Researcher: The target is a bacterial SnoaL-like domain-containing protein, possibly a single domain of it, and the binder is a nanobody.

Target sequence: MEAVNKQLLRHVYGEISKGNVQPLLDSLADDVEWTIIGSTALSGTSRGKQEVIDKLLKPIRARLADGPIVFQPERFIAEGEYVVMQAKGRATALSGKPYNNTYCIVCRIVDGKVKEMIDYVDTELITTALGA

Starting nanobody: QVQLQESGGGLVQAGGSLRLSCAASGRTSSIFKMGWFRQAPGKEREFVATVFLGFDITVYADFVKGRFTLSRDNAKNMVYLQMNSLKPEDTAVYYCGASVSPAGYRKPEDYNYWGQGTQVTVSS

Backbone model:
């Protein structure tokens, strides 16, 4: 199942990079918990699909000037139910500044659905580029 | 644009064996997983087994307990369910499902395409 779980994240983030978030939404368990680390305006834990949409996905989208964040995965590490993806992002903030964050995303996948996700990111860049 | 055709159902005595086949045609390169569900009269469609095609990783429902084996012939786009030690409670219509998403596998909504089903009847 470790290989299948890595493929899920690769597929989801590949589709996000094309502007298609539906595979991400379909991958979330109904009781998903998604955390962005730190103390920025975007930081905190969203619980359930609707809260993820309203408190995480929409606010990030609203702070980007053009298209989606394009993710370039660099490494996947999996053990049991957990997958870690290291990736680079490319995007432009509304201010015109680059938003090229670095991601270490820790994900717990149960029965092919994402139950937990934690984004370890450059939180200073969230504040300076996205105004959060 | 994926069509699935099941075969191999029939009537068998308890303790007997059957082999179900599912042939996939159309845009099969987009399929991440193929699996089997079953539906007894008055019941909901129940997960039996699934294979993830890119890795040959197979998952089974707990009630299978080694009696069923899911396999495939990649060259023919075929998936097989070998059912051994059949019991009257295995009586159901067996459906082949396929998905263009790697997400989930235990629920019917995790699958995009379905065959028409094949009847398996196990007599006591």
């Amino acid at each position: 199942m470790e290989a299948v779980n890595k493929q899920l994240l690769r597929h989801v983030y590949g589709e996000i990079s094309k502007g298609n978030v539906q595979p991400l939404l379909d991958s979330l368990a109904d009781d998903v918990e998604w955390t962005i680390i730190g103390s920025t305006a975007l930081s905190g834990t969203s619980r359930g699909k609707q809260e993820v949409i309203d408190k995480l996905l929409k606010p990030i989208r609203a702070r980007l000037a053009d298209g989606p964040i394009v993710f370039q995965p660099e490494r996947f590490i999996a053990e049991g139910e957990y997958v870690v993806m290291q990736a680079k992002g490319r995007a432009t903030a509304l201010s015109g500044k680059p938003y090229n964050n670095t991601y270490c995303i820790v994900c717990r996948i149960v029965d092919g659905k994402v139950k937990e996700m934690i984004d370890y990111v450059d939180t200073e860049l969230i504040t300076t580029a996205l105004g959060a | 644009q994926v069509q699935l055709q099941e075969s191999g159902g029939g009537l068998v005595q308890a303790g007997g064996s059957l082999r179900l086949s599912c042939a996939a045609s159309g845009r099969t390169s987009s399929i991440f997983k193929m699996g089997w569900f079953r539906q007894a009269p008055g019941k909901e469609r129940e997960f039996v087994a699934t294979v993830f095609l890119g890795f040959d990783i197979t998952v089974y429902a707990d009630f299978v307990k080694g009696r069923f084996t899911l396999s495939r012939d990649n060259a023919k786009n075929m998936v097989y369910l070998q059912m051994n030690s059949l019991k009257p409670e295995d009586t159901a219509v067996y459906y082949c499902g396929a998905s263009v998403s790697p997400a989930g596998y235990r629920k019917p909504e995790d699958y995009n395409y379905w065959g028409q089903g094949t009847q398996v009847t196990v007599s006591s």

Where is the site?

Modeller: It covers the target's helical residues A3, V4, Q7, L8, H11, D26 and S27, loop residues M1, D111 and G112, and strand residue K113. All structures and outcomes here are computed predictions, not measurements. Nanobody numbering is sequential, and each step is compared with the reference, the best design so far.

Researcher: The first step is Y105K, in CDR3. The tyrosine rests against target D111 and hydrogen-bonds to it. What happens?

Modeller: Predicted binding is greatly reduced, and the nanobody has no reliable placement. Lysine could in principle pair with aspartate, but charge apparently cannot replace the tyrosine's fit.

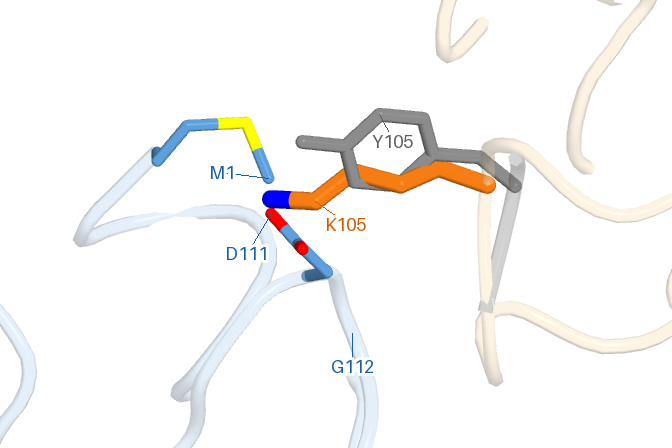
Y105K overlaid on the reference pose near target M1, D111 and G112, with the old side chain gray, the new one orange and target residues blue. Each close-up shows one of several predicted models, with close polar atoms joined by dashes; a bond that most other predictions lack is treated as absent in the text.

Researcher: Binder D110, in CDR3, forms a salt bridge with target K113. What about D110Q?

Modeller: That swap is expected to hurt. Glutamine only grazes K113, probably because a neutral amide lacks the carboxylate's attraction to lysine.

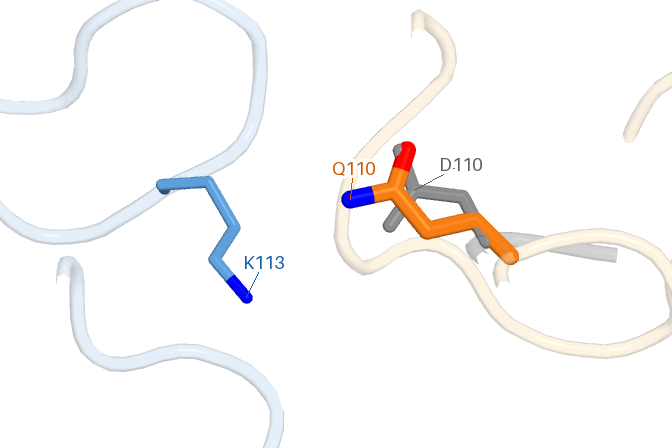
D110Q beside target K113.

Researcher: In CDR2, F52 lies against target M1 and V4. How does F52H fare?

Modeller: It is a much poorer predicted binder, with no trustworthy pose. Histidine is smaller and more polar, which likely suits these hydrophobic neighbours badly.

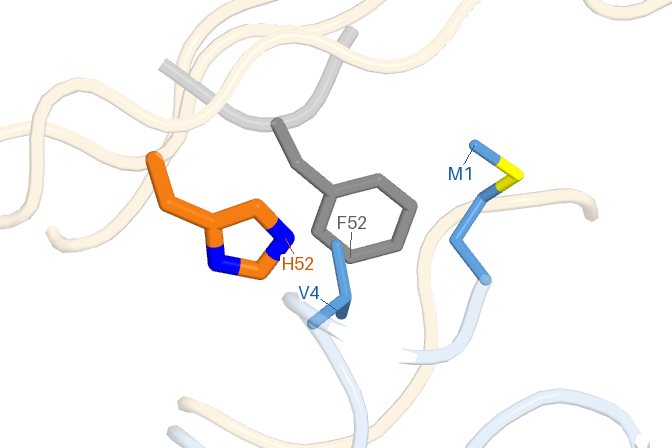
F52H with target M1 and V4.

Researcher: Nearby, binder F55 sits against A3, V4 and Q7 on the target helix. And F55V?

Modeller: Predicted binding is improved, and this becomes the reference. Valine touches the same residues, while binder P102 gains contact with target Q7, and binder F52 and V59 lose their packing against M1. A smaller hydrophobic group may let the nanobody settle differently against the helix.

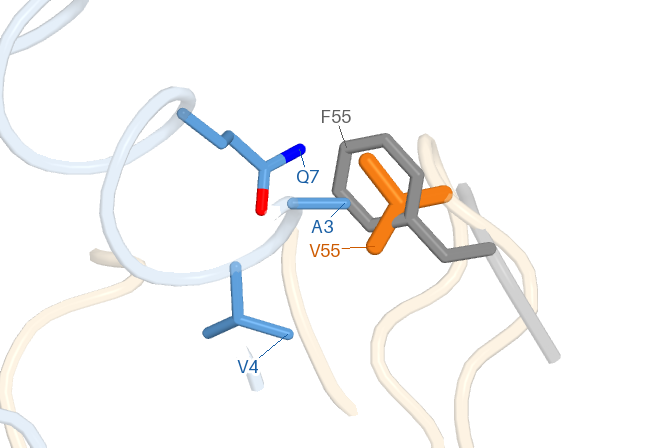
F55V with target A3, V4 and Q7.

Researcher: F32Y adds a hydroxyl to a CDR1 ring that contacts target Q7 and H11. What does it do?

Modeller: It is predicted to weaken binding. Tyrosine keeps that packing and adds a hydrogen bond to H11, so the contacts don't explain the result. Perhaps taking water away from the hydroxyl costs more than the bond returns.

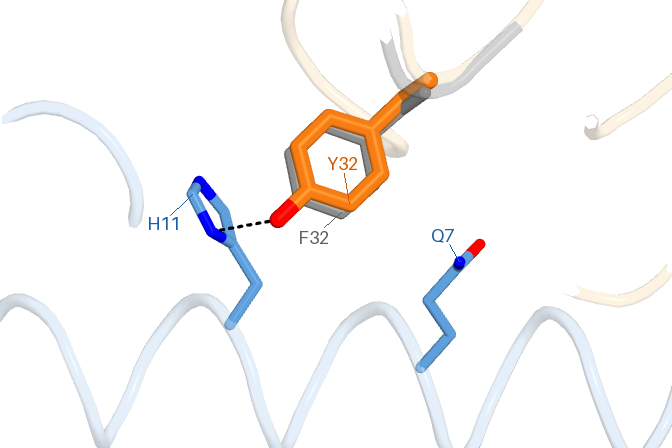
F32Y beside target Q7 and H11.

Researcher: Next is V55G+A103G. Binder V55 meets target A3, V4 and Q7, and A103 in CDR3 meets target S27.

Modeller: Together they are expected to hurt badly, and no dependable pose emerges. Glycine removes side-chain packing and makes loops more flexible. Either effect could matter, and neither swap can be singled out.

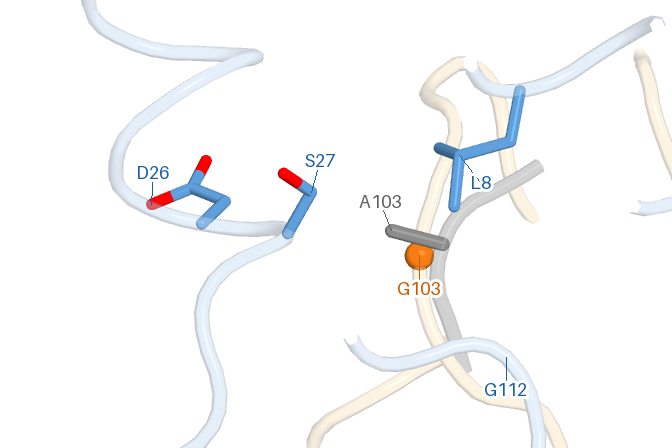
A103G overlaid on the reference pose near target L8, D26, S27 and G112.

Researcher: What about G104E+R106H in CDR3? G104 makes a backbone-to-backbone hydrogen bond with target G112, while R106 lies against target D111 in a salt bridge.

Modeller: Predicted binding is sharply reduced, and the nanobody cannot be placed with confidence. Glutamate may crowd the backbone pairing and bring negative charge near D111, while a mostly neutral histidine is unlikely to keep the salt bridge.

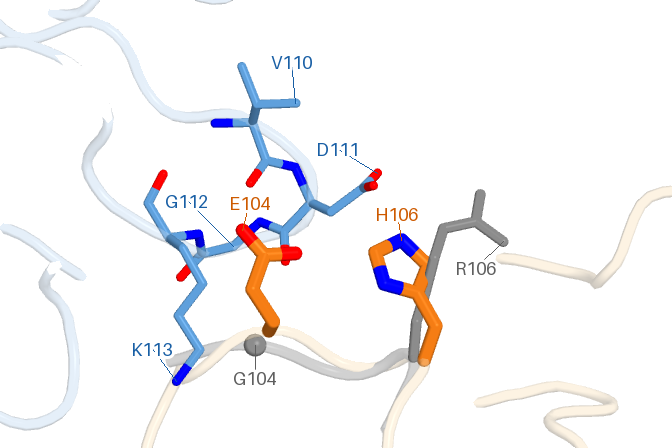
G104E+R106H overlaid on the reference pose near target V110, D111, G112 and K113.

Researcher: In CDR2, G54 just brushes target Q7, and I57 rests on target V4. How does G54R+I57V compare?

Modeller: It is a better predicted binder, so both swaps join F55V in the reference. R54 still only brushes Q7, and V57 still rests on V4. The contacts offer no explanation, and the gain belongs to the pair.

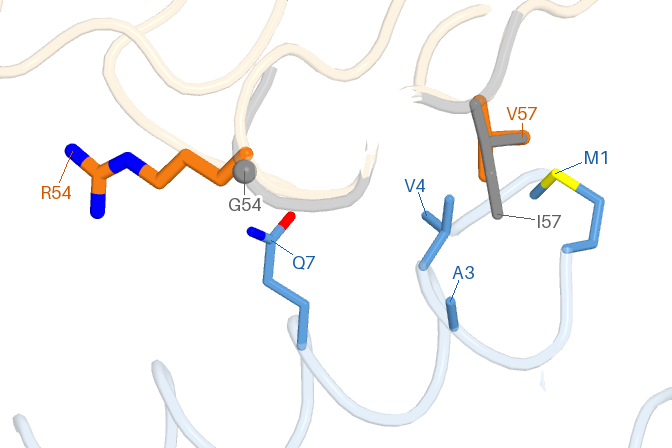
G54R+I57V with target M1, A3, V4 and Q7.

Researcher: Now V59A+Y105N. V59 in CDR2 grazes target M1. In this reference, binder Y105 contacts M1 as well as D111, keeping its hydrogen bond to the latter.

Modeller: This pair is predicted to weaken binding. A59 has no consistent target contact, and N105 touches D111 without the hydrogen bond or the M1 contact. Losing the tyrosine's reach is a plausible cause, though V59A may contribute.

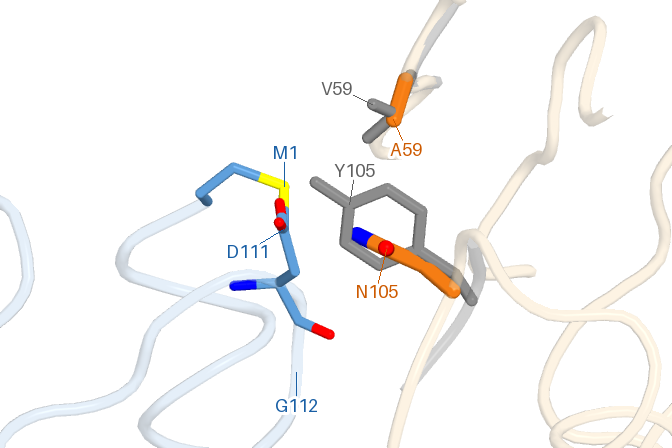
V59A+Y105N with target M1, D111 and G112.

Researcher: And R54Q+Y105A? Binder R54 has only that light touch on target Q7, and Y105 spans target M1 and D111.

Modeller: The result is a far poorer predicted binder. Q54 gains a hydrogen bond to Q7, but A105 makes no lasting contact, and binder R106 loses its packing and salt bridge with D111. That suggests the tyrosine also helps position its neighbour.

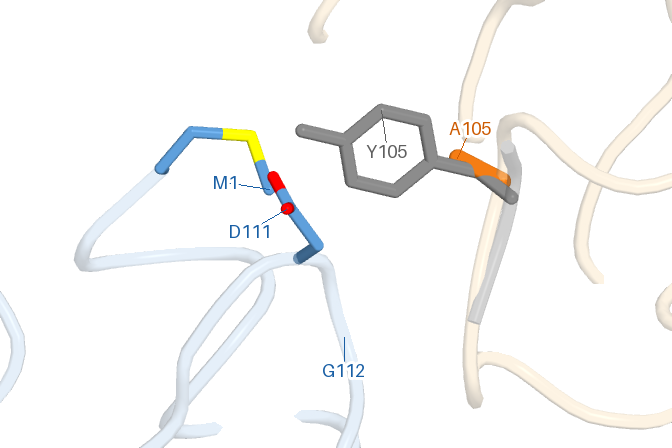
Y105A near target M1, D111 and G112.

Researcher: G104Y+R106K changes the binder glycine paired with target G112's backbone and the arginine bridging to target D111. What follows?

Modeller: Predicted binding is greatly reduced. Y104 contacts target D26, S27, G112 and K113 and hydrogen-bonds to the backbone of D26 and L28, while K106 keeps a salt bridge with D111. However, the backbone bond to G112 disappears, as does the bridge from binder D110 to K113. The bulky ring may displace the loop, although its effect isn't separated from the lysine's.

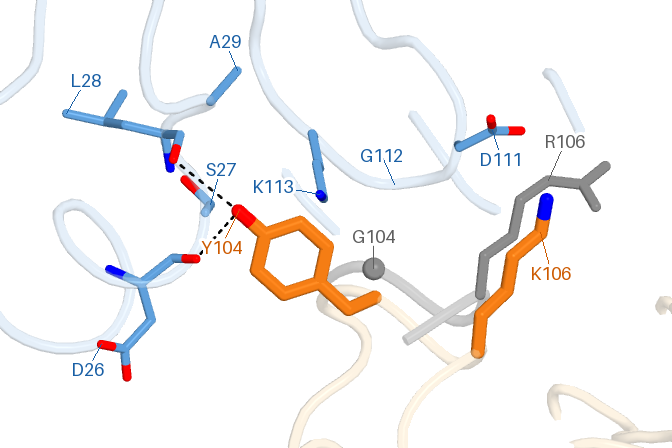
G104Y+R106K with target D26, S27, L28, D111, G112 and K113.

Researcher: Binder F52 now leans on target V4. What does F52S do?

Modeller: It is expected to hurt a great deal. Serine scarcely reaches V4, and binder F32 and P102 lose their packing against target Q7, although binder V59 picks up M1. Together with F52H, this suggests that a large hydrophobic ring here seats the nanobody on the helix.

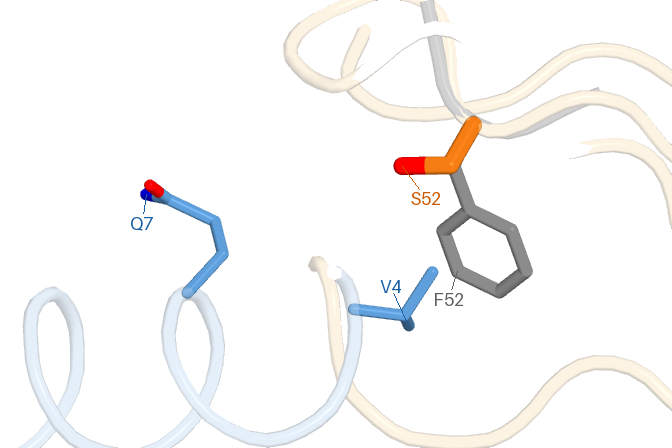
F52S near target V4 and Q7.

Researcher: Consider Y105D+R106W. These replace the binder's hydrogen bond and salt bridge partners for target D111, with Y105 also touching M1.

Modeller: They are predicted to weaken binding severely, leaving no credible pose. Aspartate may repel D111 just as tryptophan removes the complementary positive charge.

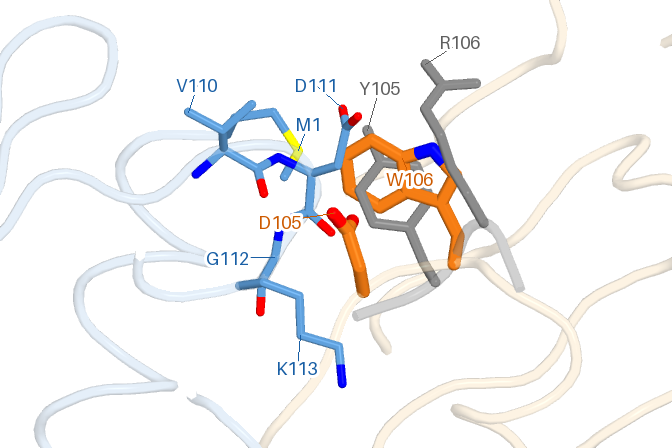
Y105D+R106W overlaid on the reference pose near target M1, V110, D111, G112 and K113.

Researcher: What about R54Q alone, at the CDR2 position that skims target Q7?

Modeller: Predicted binding is essentially unchanged, and the reference keeps R54. Glutamine hydrogen-bonds to Q7 with no evident benefit, so the arginine's charge seems dispensable. This also points to Y105A as the cause of the large loss in R54Q+Y105A.

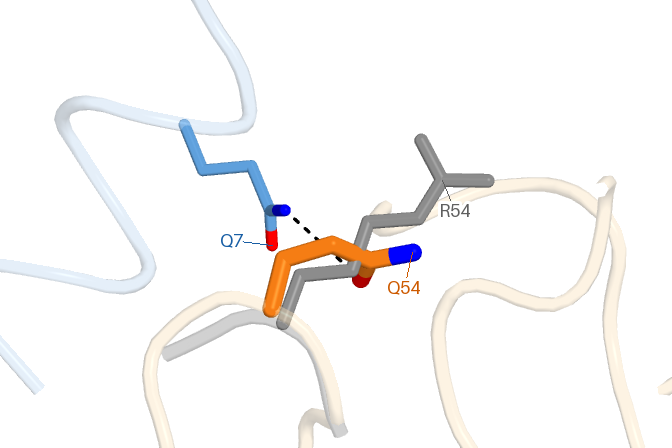
R54Q beside target Q7.

Researcher: How does Y105F+R106Y fare? Again, the binder's tyrosine touches target M1 and hydrogen-bonds to D111, and its arginine pairs with D111's charge.

Modeller: It is a poorer predicted binder. F105 lies against D111 and G112, and Y106 against D111, but the hydrogen bond, salt bridge and M1 contact are gone. Aromatic packing seems to compensate only in part.

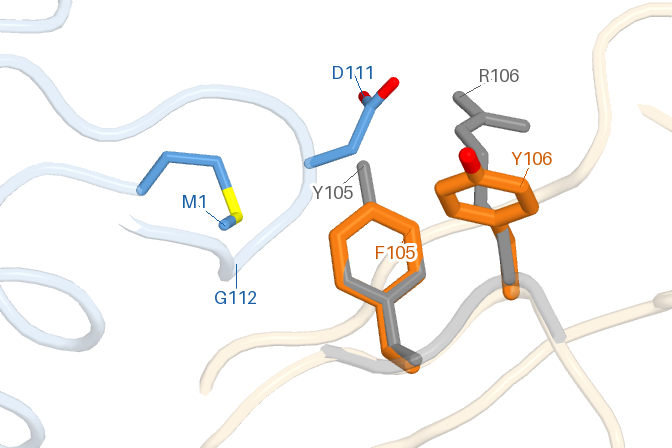
Y105F+R106Y with target M1, D111 and G112.

Researcher: And Y105S, exchanging the binder tyrosine at target M1 and D111 for another hydroxyl-bearing residue?

Modeller: Predicted binding is much reduced. Serine hardly contacts D111, so a hydroxyl apparently does little without the ring that carries it outward and supplies packing.

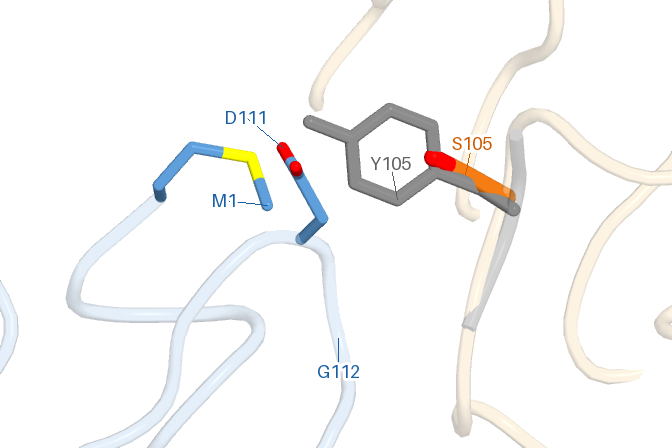
Y105S near target M1, D111 and G112.

Researcher: Which design comes out best overall?

Modeller: The one carrying G54R+F55V+I57V. It is a far better predicted binder than the starting nanobody, with a confidently modelled interface and all its swaps in CDR2.

Final sequence: QVQLQESGGGLVQAGGSLRLSCAASGRTSSIFKMGWFRQAPGKEREFVATVFLRVDVTVYADFVKGRFTLSRDNAKNMVYLQMNSLKPEDTAVYYCGASVSPAGYRKPEDYNYWGQGTQVTVSS

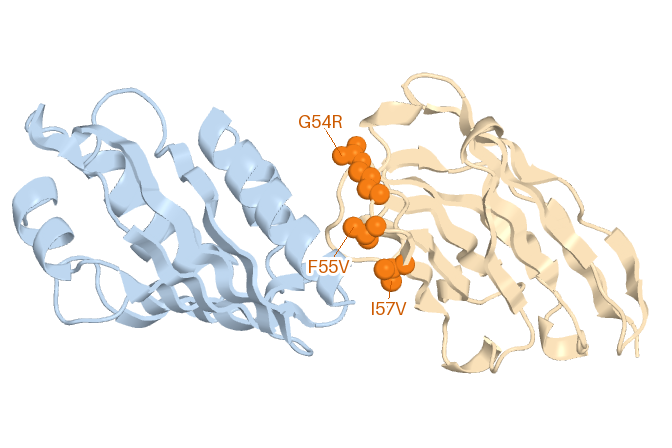
The whole final complex, with the target pale blue, the binder pale orange and the side chains of G54R+F55V+I57V as orange spheres.

Researcher: What does this target want from a binder?

Modeller: Against the target's first helix, the predictions favor hydrophobic packing of suitable size. That means phenylalanine at binder position 52 over V4, phenylalanine rather than tyrosine at 32 over Q7 and H11, and a compact valine at 55. Binder V57 is favored together with R54, though glutamine serves about equally at 54. Binder P102 also lies on this helix and A103 meets target S27, but neither is tested alone.

Around target D111, G112 and K113, they favor precise polar pairing from CDR3: glycine at 104 for the backbone bond, tyrosine at 105 for packing and a hydrogen bond, arginine at 106 opposite D111, and aspartate at 110 opposite K113. The evidence for 104 and 106 comes only from paired swaps.

They disfavor small or polar replacements at 52, giving up the tyrosine at 105, neutralizing 110, and combinations that put bulk at 104 or glycines at 55 and 103. An added hydrogen bond alone is no reason to expect stronger binding.